Minibinder design against a response regulator receiver from Rhodomicrobium

Target, a Rhodomicrobium response regulator receiver: MVEQRALAGARVLIVEDDALSAHVAQEMLAELGCSVTGVAASVDQALHEINNEKQLDCVMLDVRLGRELSSDIATYLLQQNLPFIICSGYDIKLPGMNIPVVDKPYTVAALAQALSLAMTQKAL

Starting binder: NMSRREQIIKRFQKAWALGKEEREKEKRKILKEELKGEGDVSKDEILEMVFMAELAAAIEEKEKLLKNN

Co-folded model of the target and the binder:
């Protein structure tokens, strides 16, 4: 139940410090018809690229970037009203959190559903 | 009795309900205490719990600002 046509042409930034994981994400996004605007491996790089890309549709945000948490990126994305999904190694849910989460390892279908939800929820 | 993981999750949930300044103080306390120990919850999982709590707090603050505008 993937709406791949709704995702076609979506411009997505990958925030991931592991090169293999980033490559897999790029391949999955290409399968969905998305355009990868870049891959950021650190908080500072991600913030820079978010500020430099004016037509970014969504961000795939890994919780951990090496020894850092990506919390500052998530906060900034909220402030900018930019849709994002969380890529997490653990199944953690807290009340009031409506940001889509994909648990690693995730499938193309799970990724597509999360991306679609993130971009649709912002329109509300 | 609750498992250690359940106890840690409840501590973050209680911290999330506090005011912003006290939430941050309680999060740092929980993190400091739980990172000392080894148990049924890994350090990586505790750090992800911190992230989720921070995200939930940021969402709540944004929603409050939107209602006041």
């Amino acid at each position: 139940m993937v709406e791949q046509r709704a995702l076609a042409g979506a411009r997505v930034l990958i925030v991931e410090d592991d090169a293999l994981s980033a490559h897999v994400a790029q391949e999955m996004l290409a399968e969905l018809g998305c355009s990868v605007t870049g891959v950021a491996a650190s908080v500072d790089q991600a913030l820079h690229e978010i500020n430099n890309e004016k037509q970014l549709d969504c961000v795939m945000l890994d919780v951990r970037l090496g020894r850092e948490l990506s919390s500052d990126i998530a906060t900034y994305l909220l402030q900018q009203n930019l849709p994002f999904i969380i890529c997490s190694g653990y199944d953690i849910k807290l009340p009031g959190m409506n940001i889509p989460v994909v648990d690693k390892p995730y499938t193309v279908a799970a990724l597509a559903q999360a991306l679609s939800l993130a971009m649709t929820q912002k329109a509300l | 009795n609750m498992s250690r993981r359940e106890q840690i999750i409840k501590r973050f949930q209680k911290a999330w309900a506090l005011g912003k300044e006290e939430r941050e103080k309680e999060k740092r306390k929980i993190l400091k205490e739980e990172l000392k120990g080894e148990g049924d919850v890994s350090k990586d999982e505790i750090l992800e719990m911190v992230f989720m709590a921070e995200l939930a707090a940021a969402i709540e603050e944004k929603e409050k600002l939107l209602k006041n505008n």

All structures and outcomes below are computed predictions, and none has been checked by experiment.

Variant 1. M49L changes Met49 in the binder's third helix, which packs against target Ile92. Its predicted effect on binding is a probable wash, so the starting binder remains the working design. Leu49 meets the same Ile92, and binder Leu47 picks up target Leu69. Either medium-sized hydrophobic side chain appears able to cover this spot.

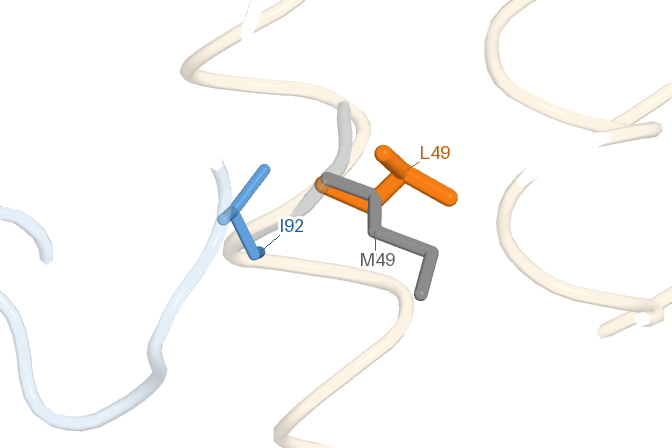
M49L beside target Ile92, with the old side chain in gray, the new one in orange and the target in blue. In every panel, a dashed line is a polar contact in that particular model; only those that persist from model to model count as bonds in the text.

Variant 2. L47M replaces a third-helix leucine that only grazes target Arg64 and Leu69. In the model, this variant seems to bind about as strongly as the working design, and Leu47 stays. Met47 rests on target Leu69, but a flexible chain lying against this loop probably buries too little extra surface to matter.

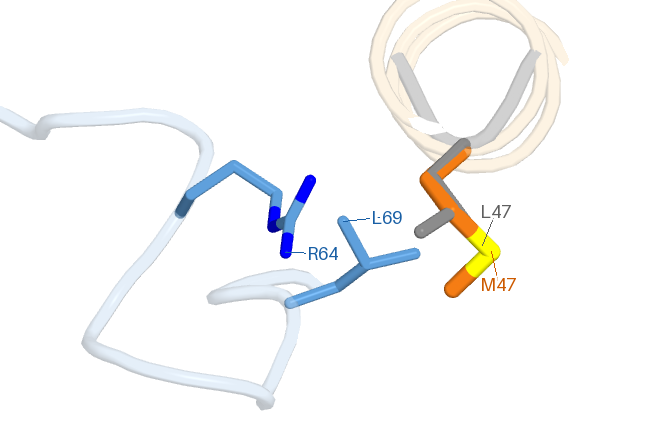
L47M with target Arg64 and Leu69.

Variant 3. W16A removes a large ring from the binder's first helix, where Trp16 brushes target Pro95. The mutation is predicted to favor binding and joins the working design. Ala16 has no steady contact with the target, while binder Met52 loses target Met97 and binder Leu55 loses target Phe84 and Ile86. These contacts do not explain the gain, though shedding bulk may let the helices settle differently.

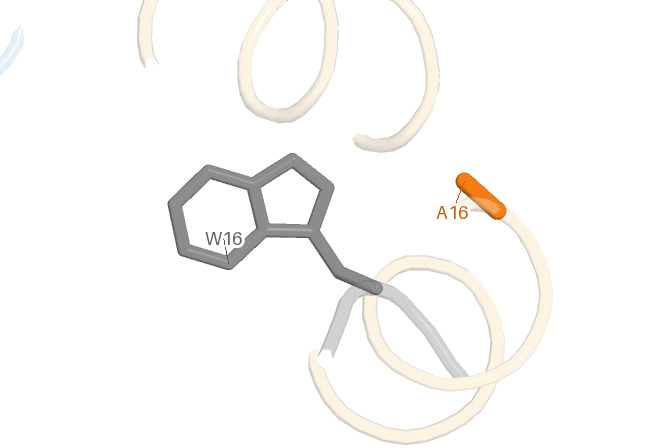
W16A, with the old binder laid onto the new pose and no target residue near enough to draw.

Variant 4. F51I alters a third-helix phenylalanine nestled among target Leu61, Val63, Leu69, Ser70, Ser71, Ala74 and Ile86. The computed outcome is a probable impairment, so Phe51 is retained. Ile51 reaches only Val63. Binder Gln13 and Glu48 gain some packing, but binder Ser42 loses its hydrogen bond to target Tyr90, and binder Val50 and Glu54 lose packing on target Leu69 and Ser71, respectively. A short, branched side chain apparently cannot fill the pocket that the ring occupies.

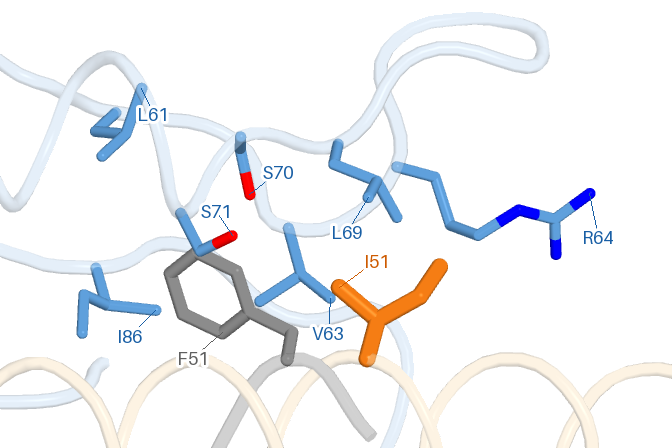
F51I among target Leu61, Val63, Arg64, Leu69, Ser70, Ser71 and Ile86.

Variant 5. E48V replaces a third-helix glutamate that lies against target Val63, Ser88 and Tyr90 and hydrogen-bonds to Ser88 and the backbone of Gly89 and Tyr90. The variant is expected to bind about as strongly as the working design, which keeps Glu48. Val48 gives up those bonds and packs against target Tyr90 and Ile92. New hydrophobic contact may offset the loss, especially since burying a carboxylate carries the cost of stripping away its water.

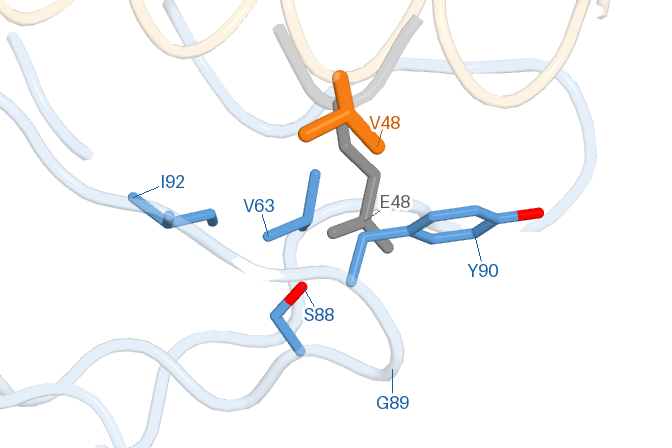
E48V with target Val63, Ser88, Gly89, Tyr90 and Ile92.

Variant 6. I9Y puts an aromatic ring in the first helix, where Ile9 touches target Leu94. Placed in the working design, it seems inconsequential for predicted binding and is not adopted. Tyr9 also touches Leu94. Binder Leu47 gains target Arg64, and binder Arg5 loses its hydrogen bond to the backbone of target Asp91. The ring finds no new partner, which may be why its size brings no benefit.

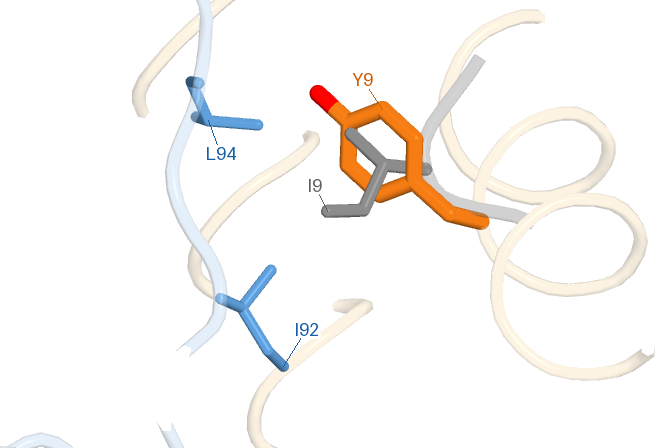
I9Y near target Ile92 and Leu94.

Variant 7. M52F changes a third-helix methionine that contacts target Leu94 and Val101. The prediction is a probable improvement, and the mutation is carried forward with W16A. Phe52 keeps both partners and adds target Ile86, Ser88, Ile92 and Met97, although binder Arg5 again lets go of target Asp91. A broad, rigid ring likely fills this mostly hydrophobic hollow between strands and loop more fully than a slender methionine does.

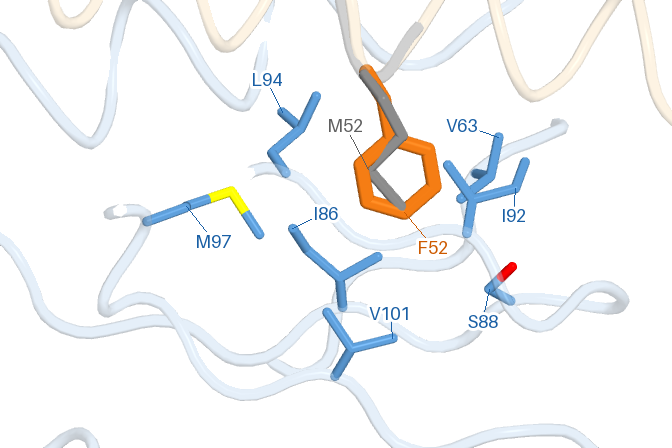
M52F among target Val63, Ile86, Ser88, Ile92, Leu94, Met97 and Val101.

Variant 8. F51W enlarges the ring of binder Phe51, which now sits against target Leu61, Val63, Ser70, Ser71, Ala74 and Ile86. The variant is predicted to bind far less strongly than the working design and is dropped. Trp51 keeps all those neighbors and even adds a hydrogen bond to Ser70, while binder Ile9 loses target Leu94. The contacts alone do not account for so large a fall. Taken with F51I, it suggests a pocket sized for phenylalanine, which accepts tryptophan only with strain.

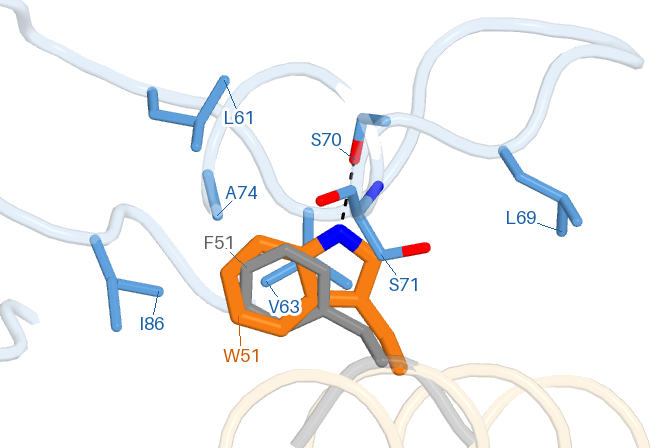
F51W among target Leu61, Val63, Leu69, Ser70, Ser71, Ala74 and Ile86.

Variant 9. I9L shifts the branch point of the first-helix isoleucine that touches target Leu94. In the model this seems favorable to binding, and the working design now carries W16A, M52F and I9L. Leu9 packs against target Ile92 instead, while binder Ala56 gains target Leu94 and binder Ile59 gains target Ile99. Since tyrosine made no difference here, the benefit may come from leucine's shape and its preference for helices, which could help seat the third helix.

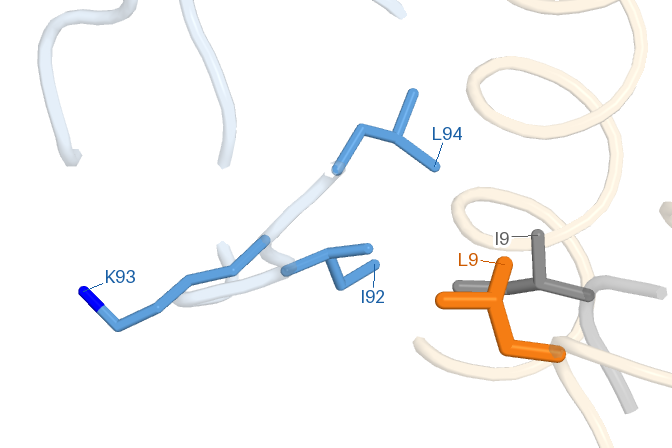
I9L beside target Ile92, Lys93 and Leu94.

Variant 10. E48Y replaces binder Glu48, which packs against target Val63, Ser88 and Tyr90 and hydrogen-bonds to Ser88 and the Gly89 backbone. The modelled result is a probable impairment, so Glu48 stays. Tyr48 spreads across target Val63, Arg64, Ser88, Gly89 and Tyr90 without making those bonds. Binder Asp44 gains a hydrogen bond to target Tyr90, but binder Phe52, Leu55 and Ala56 lose target Val63, Ile99 and Leu94, respectively. Valine lost the glutamate's bonds at no cost, so the likelier cause is bulk that disturbs packing farther along the helix.

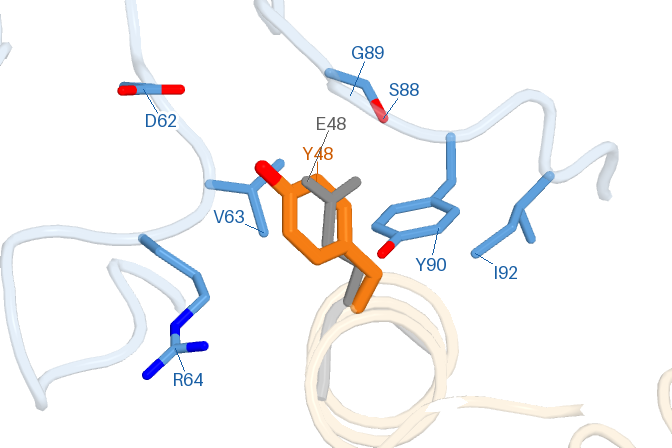
E48Y with target Asp62, Val63, Arg64, Ser88, Gly89, Tyr90 and Ile92.

Variant 11. Q13W substitutes tryptophan for a first-helix glutamine in marginal contact with target Leu94. This variant is computed to bind less strongly than the working design and is set aside. Trp13 lies on target Leu94 and Pro95, and binder Arg5 regains its bond to target Asp91, but binder Ala56 loses Leu94. The ring may compete with the third helix for this loop, which would agree with the gain from removing binder Trp16 nearby.

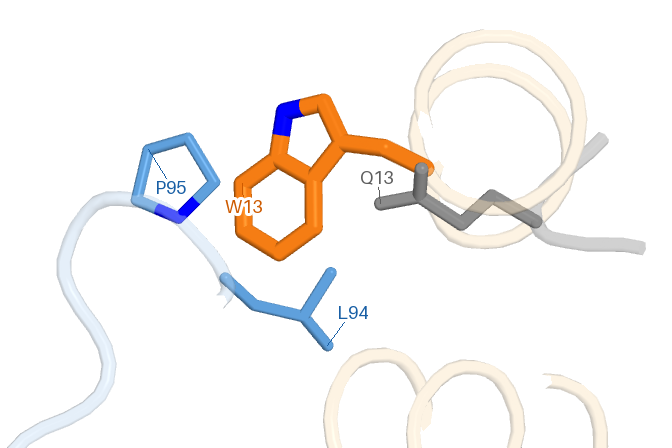
Q13W beside target Leu94 and Pro95.

Variant 12. E63K reverses a charge late in the third helix, where Glu63 has no lasting contact with the target. It seems inconsequential for computed binding, and the working design is unchanged. Lys63 and binder Ile59 both reach target Leu124. That residue ends the target chain and may be too mobile to offer much grip.

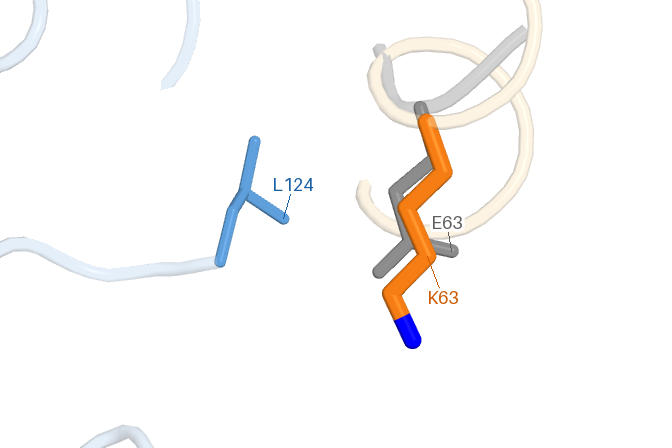
E63K with target Leu124.

Variant 13. F52M restores methionine in place of binder Phe52, which contacts target Val63, Ile86, Ser88, Ile92, Leu94 and Val101. The predicted effect is a probable impairment, and Phe52 is kept. Met52 holds only Ile92 and Leu94. Binder Leu9 gains target Leu94, but binder Ala56 loses it, and binder Leu55 and Ile59 both lose target Ile99. The reversal supports the idea that the ring fills the hollow and suggests that it also steadies its neighbors.

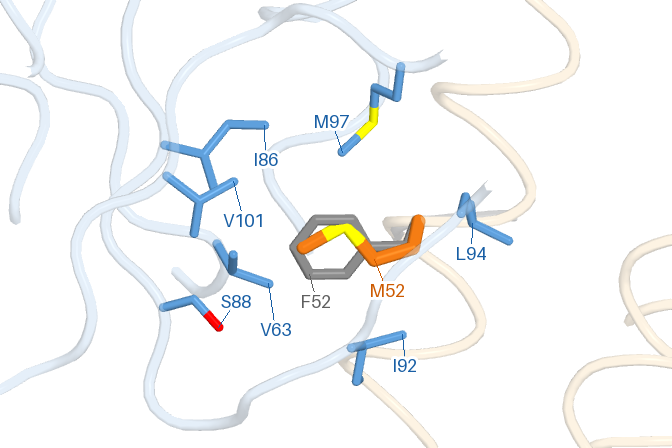
F52M among target Val63, Ile86, Ser88, Ile92, Leu94, Met97 and Val101.

Variant 14. E38P places proline in the loop before the third helix, where Glu38 makes no consistent target contact. The variant's predicted binding seems about as strong as the working design's, so Glu38 remains. Pro38 likewise stays off the target. Any stiffening of this loop apparently has little influence on the interface.

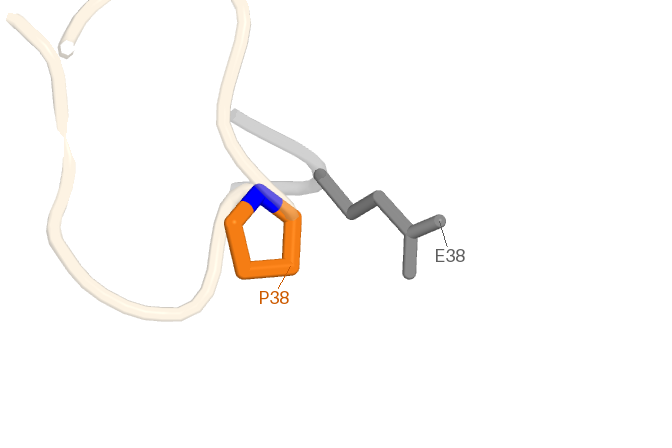
E38P, with no target residue near enough to draw.

Variant 15. L47I swaps binder Leu47, now resting against target Arg64, for its isomer. The mutation is expected to make little difference to binding and is not carried forward. Ile47 keeps Arg64. Binder Glu45 gains target Ile92 as binder Leu9 loses it, and binder Phe51 picks up target Leu69. With methionine also tolerated, position 47 looks like a rim site where exact shape matters little.

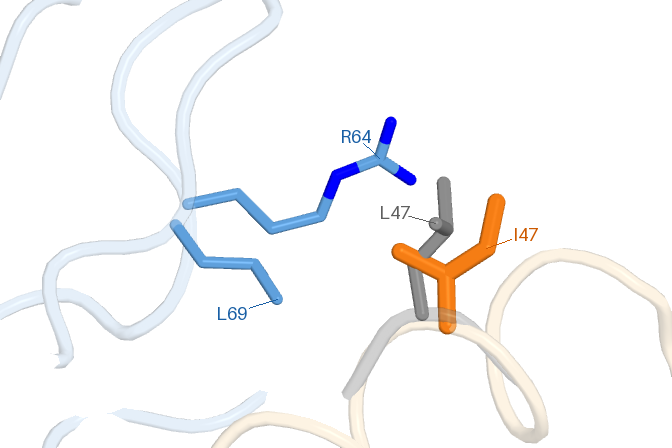
L47I with target Arg64 and Leu69.

Variant 16. R5K keeps the positive charge of first-helix Arg5, which no longer touches the target steadily. The model indicates a probable wash, and Arg5 stays. Lys5 finds no stable partner either, and binder Phe52 loses target Val101 at no evident cost. Position 5 probably contributes little, since its earlier bond to target Asp91 comes and goes without favoring binding in the predictions.

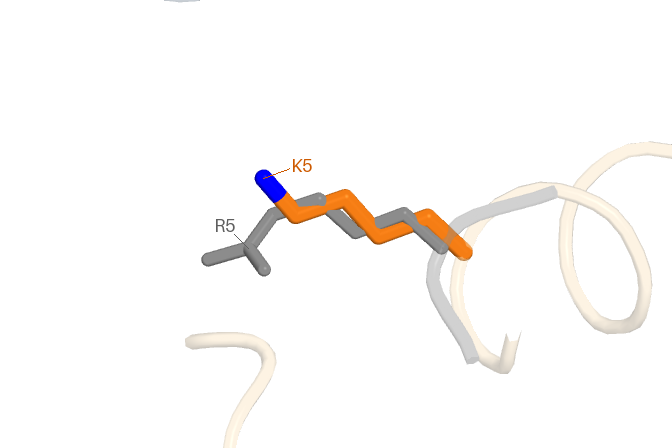
R5K, with no target residue close enough to show.

The best design overall is variant 9, which combines W16A, M52F and I9L. It is predicted to be a far better binder than the starting design, and its interface is modelled with confidence.

Final binder: NMSRREQILKRFQKAAALGKEEREKEKRKILKEELKGEGDVSKDEILEMVFFAELAAAIEEKEKLLKNN

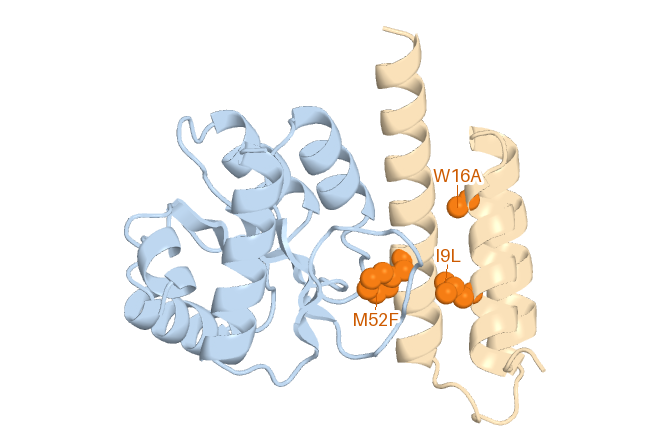
The final complex, with the target in pale blue, the binder in pale orange and the side chains changed by I9L, W16A and M52F as orange spheres.

The predictions favor a binder whose third helix presents adjacent phenylalanines. Binder Phe51 occupies the pocket formed by target Leu61, Val63, Ser70, Ser71, Ala74 and Ile86, where isoleucine fares worse and tryptophan far worse. Binder Phe52 covers the hollow around target Ile86, Ile92, Leu94 and Val101, where it outperforms methionine in both directions of the swap. Binder Leu55, Ala56 and Ile59 extend this hydrophobic face across target Leu78, Leu94, Met97 and Ile99, though no variant tests them.

Polar contacts flank that core. Binder Ser42 hydrogen-bonds to target Tyr90, binder Asp44 forms a salt bridge with target Arg64, binder Glu54 bonds to target Ser71, and binder Lys62 bonds to target Asn81 and the Leu78 backbone. Their individual worth is also untested. Binder position 48 accepts either a hydrogen-bonding glutamate or a compact valine, but tyrosine is disfavored.

On the first helix, the predictions favor leucine at position 9 and a small alanine at 16, and argue against tryptophan at 13 or 16, near target Leu94 and Pro95. The substitutions tried at binder positions 5, 38, 47, 49 and 63 make little difference. Added contacts alone are a poor guide against this target: the predictions reward a ring that appears to fit its pocket, and disfavor bulk that seems to crowd the pocket or unsettle the third helix.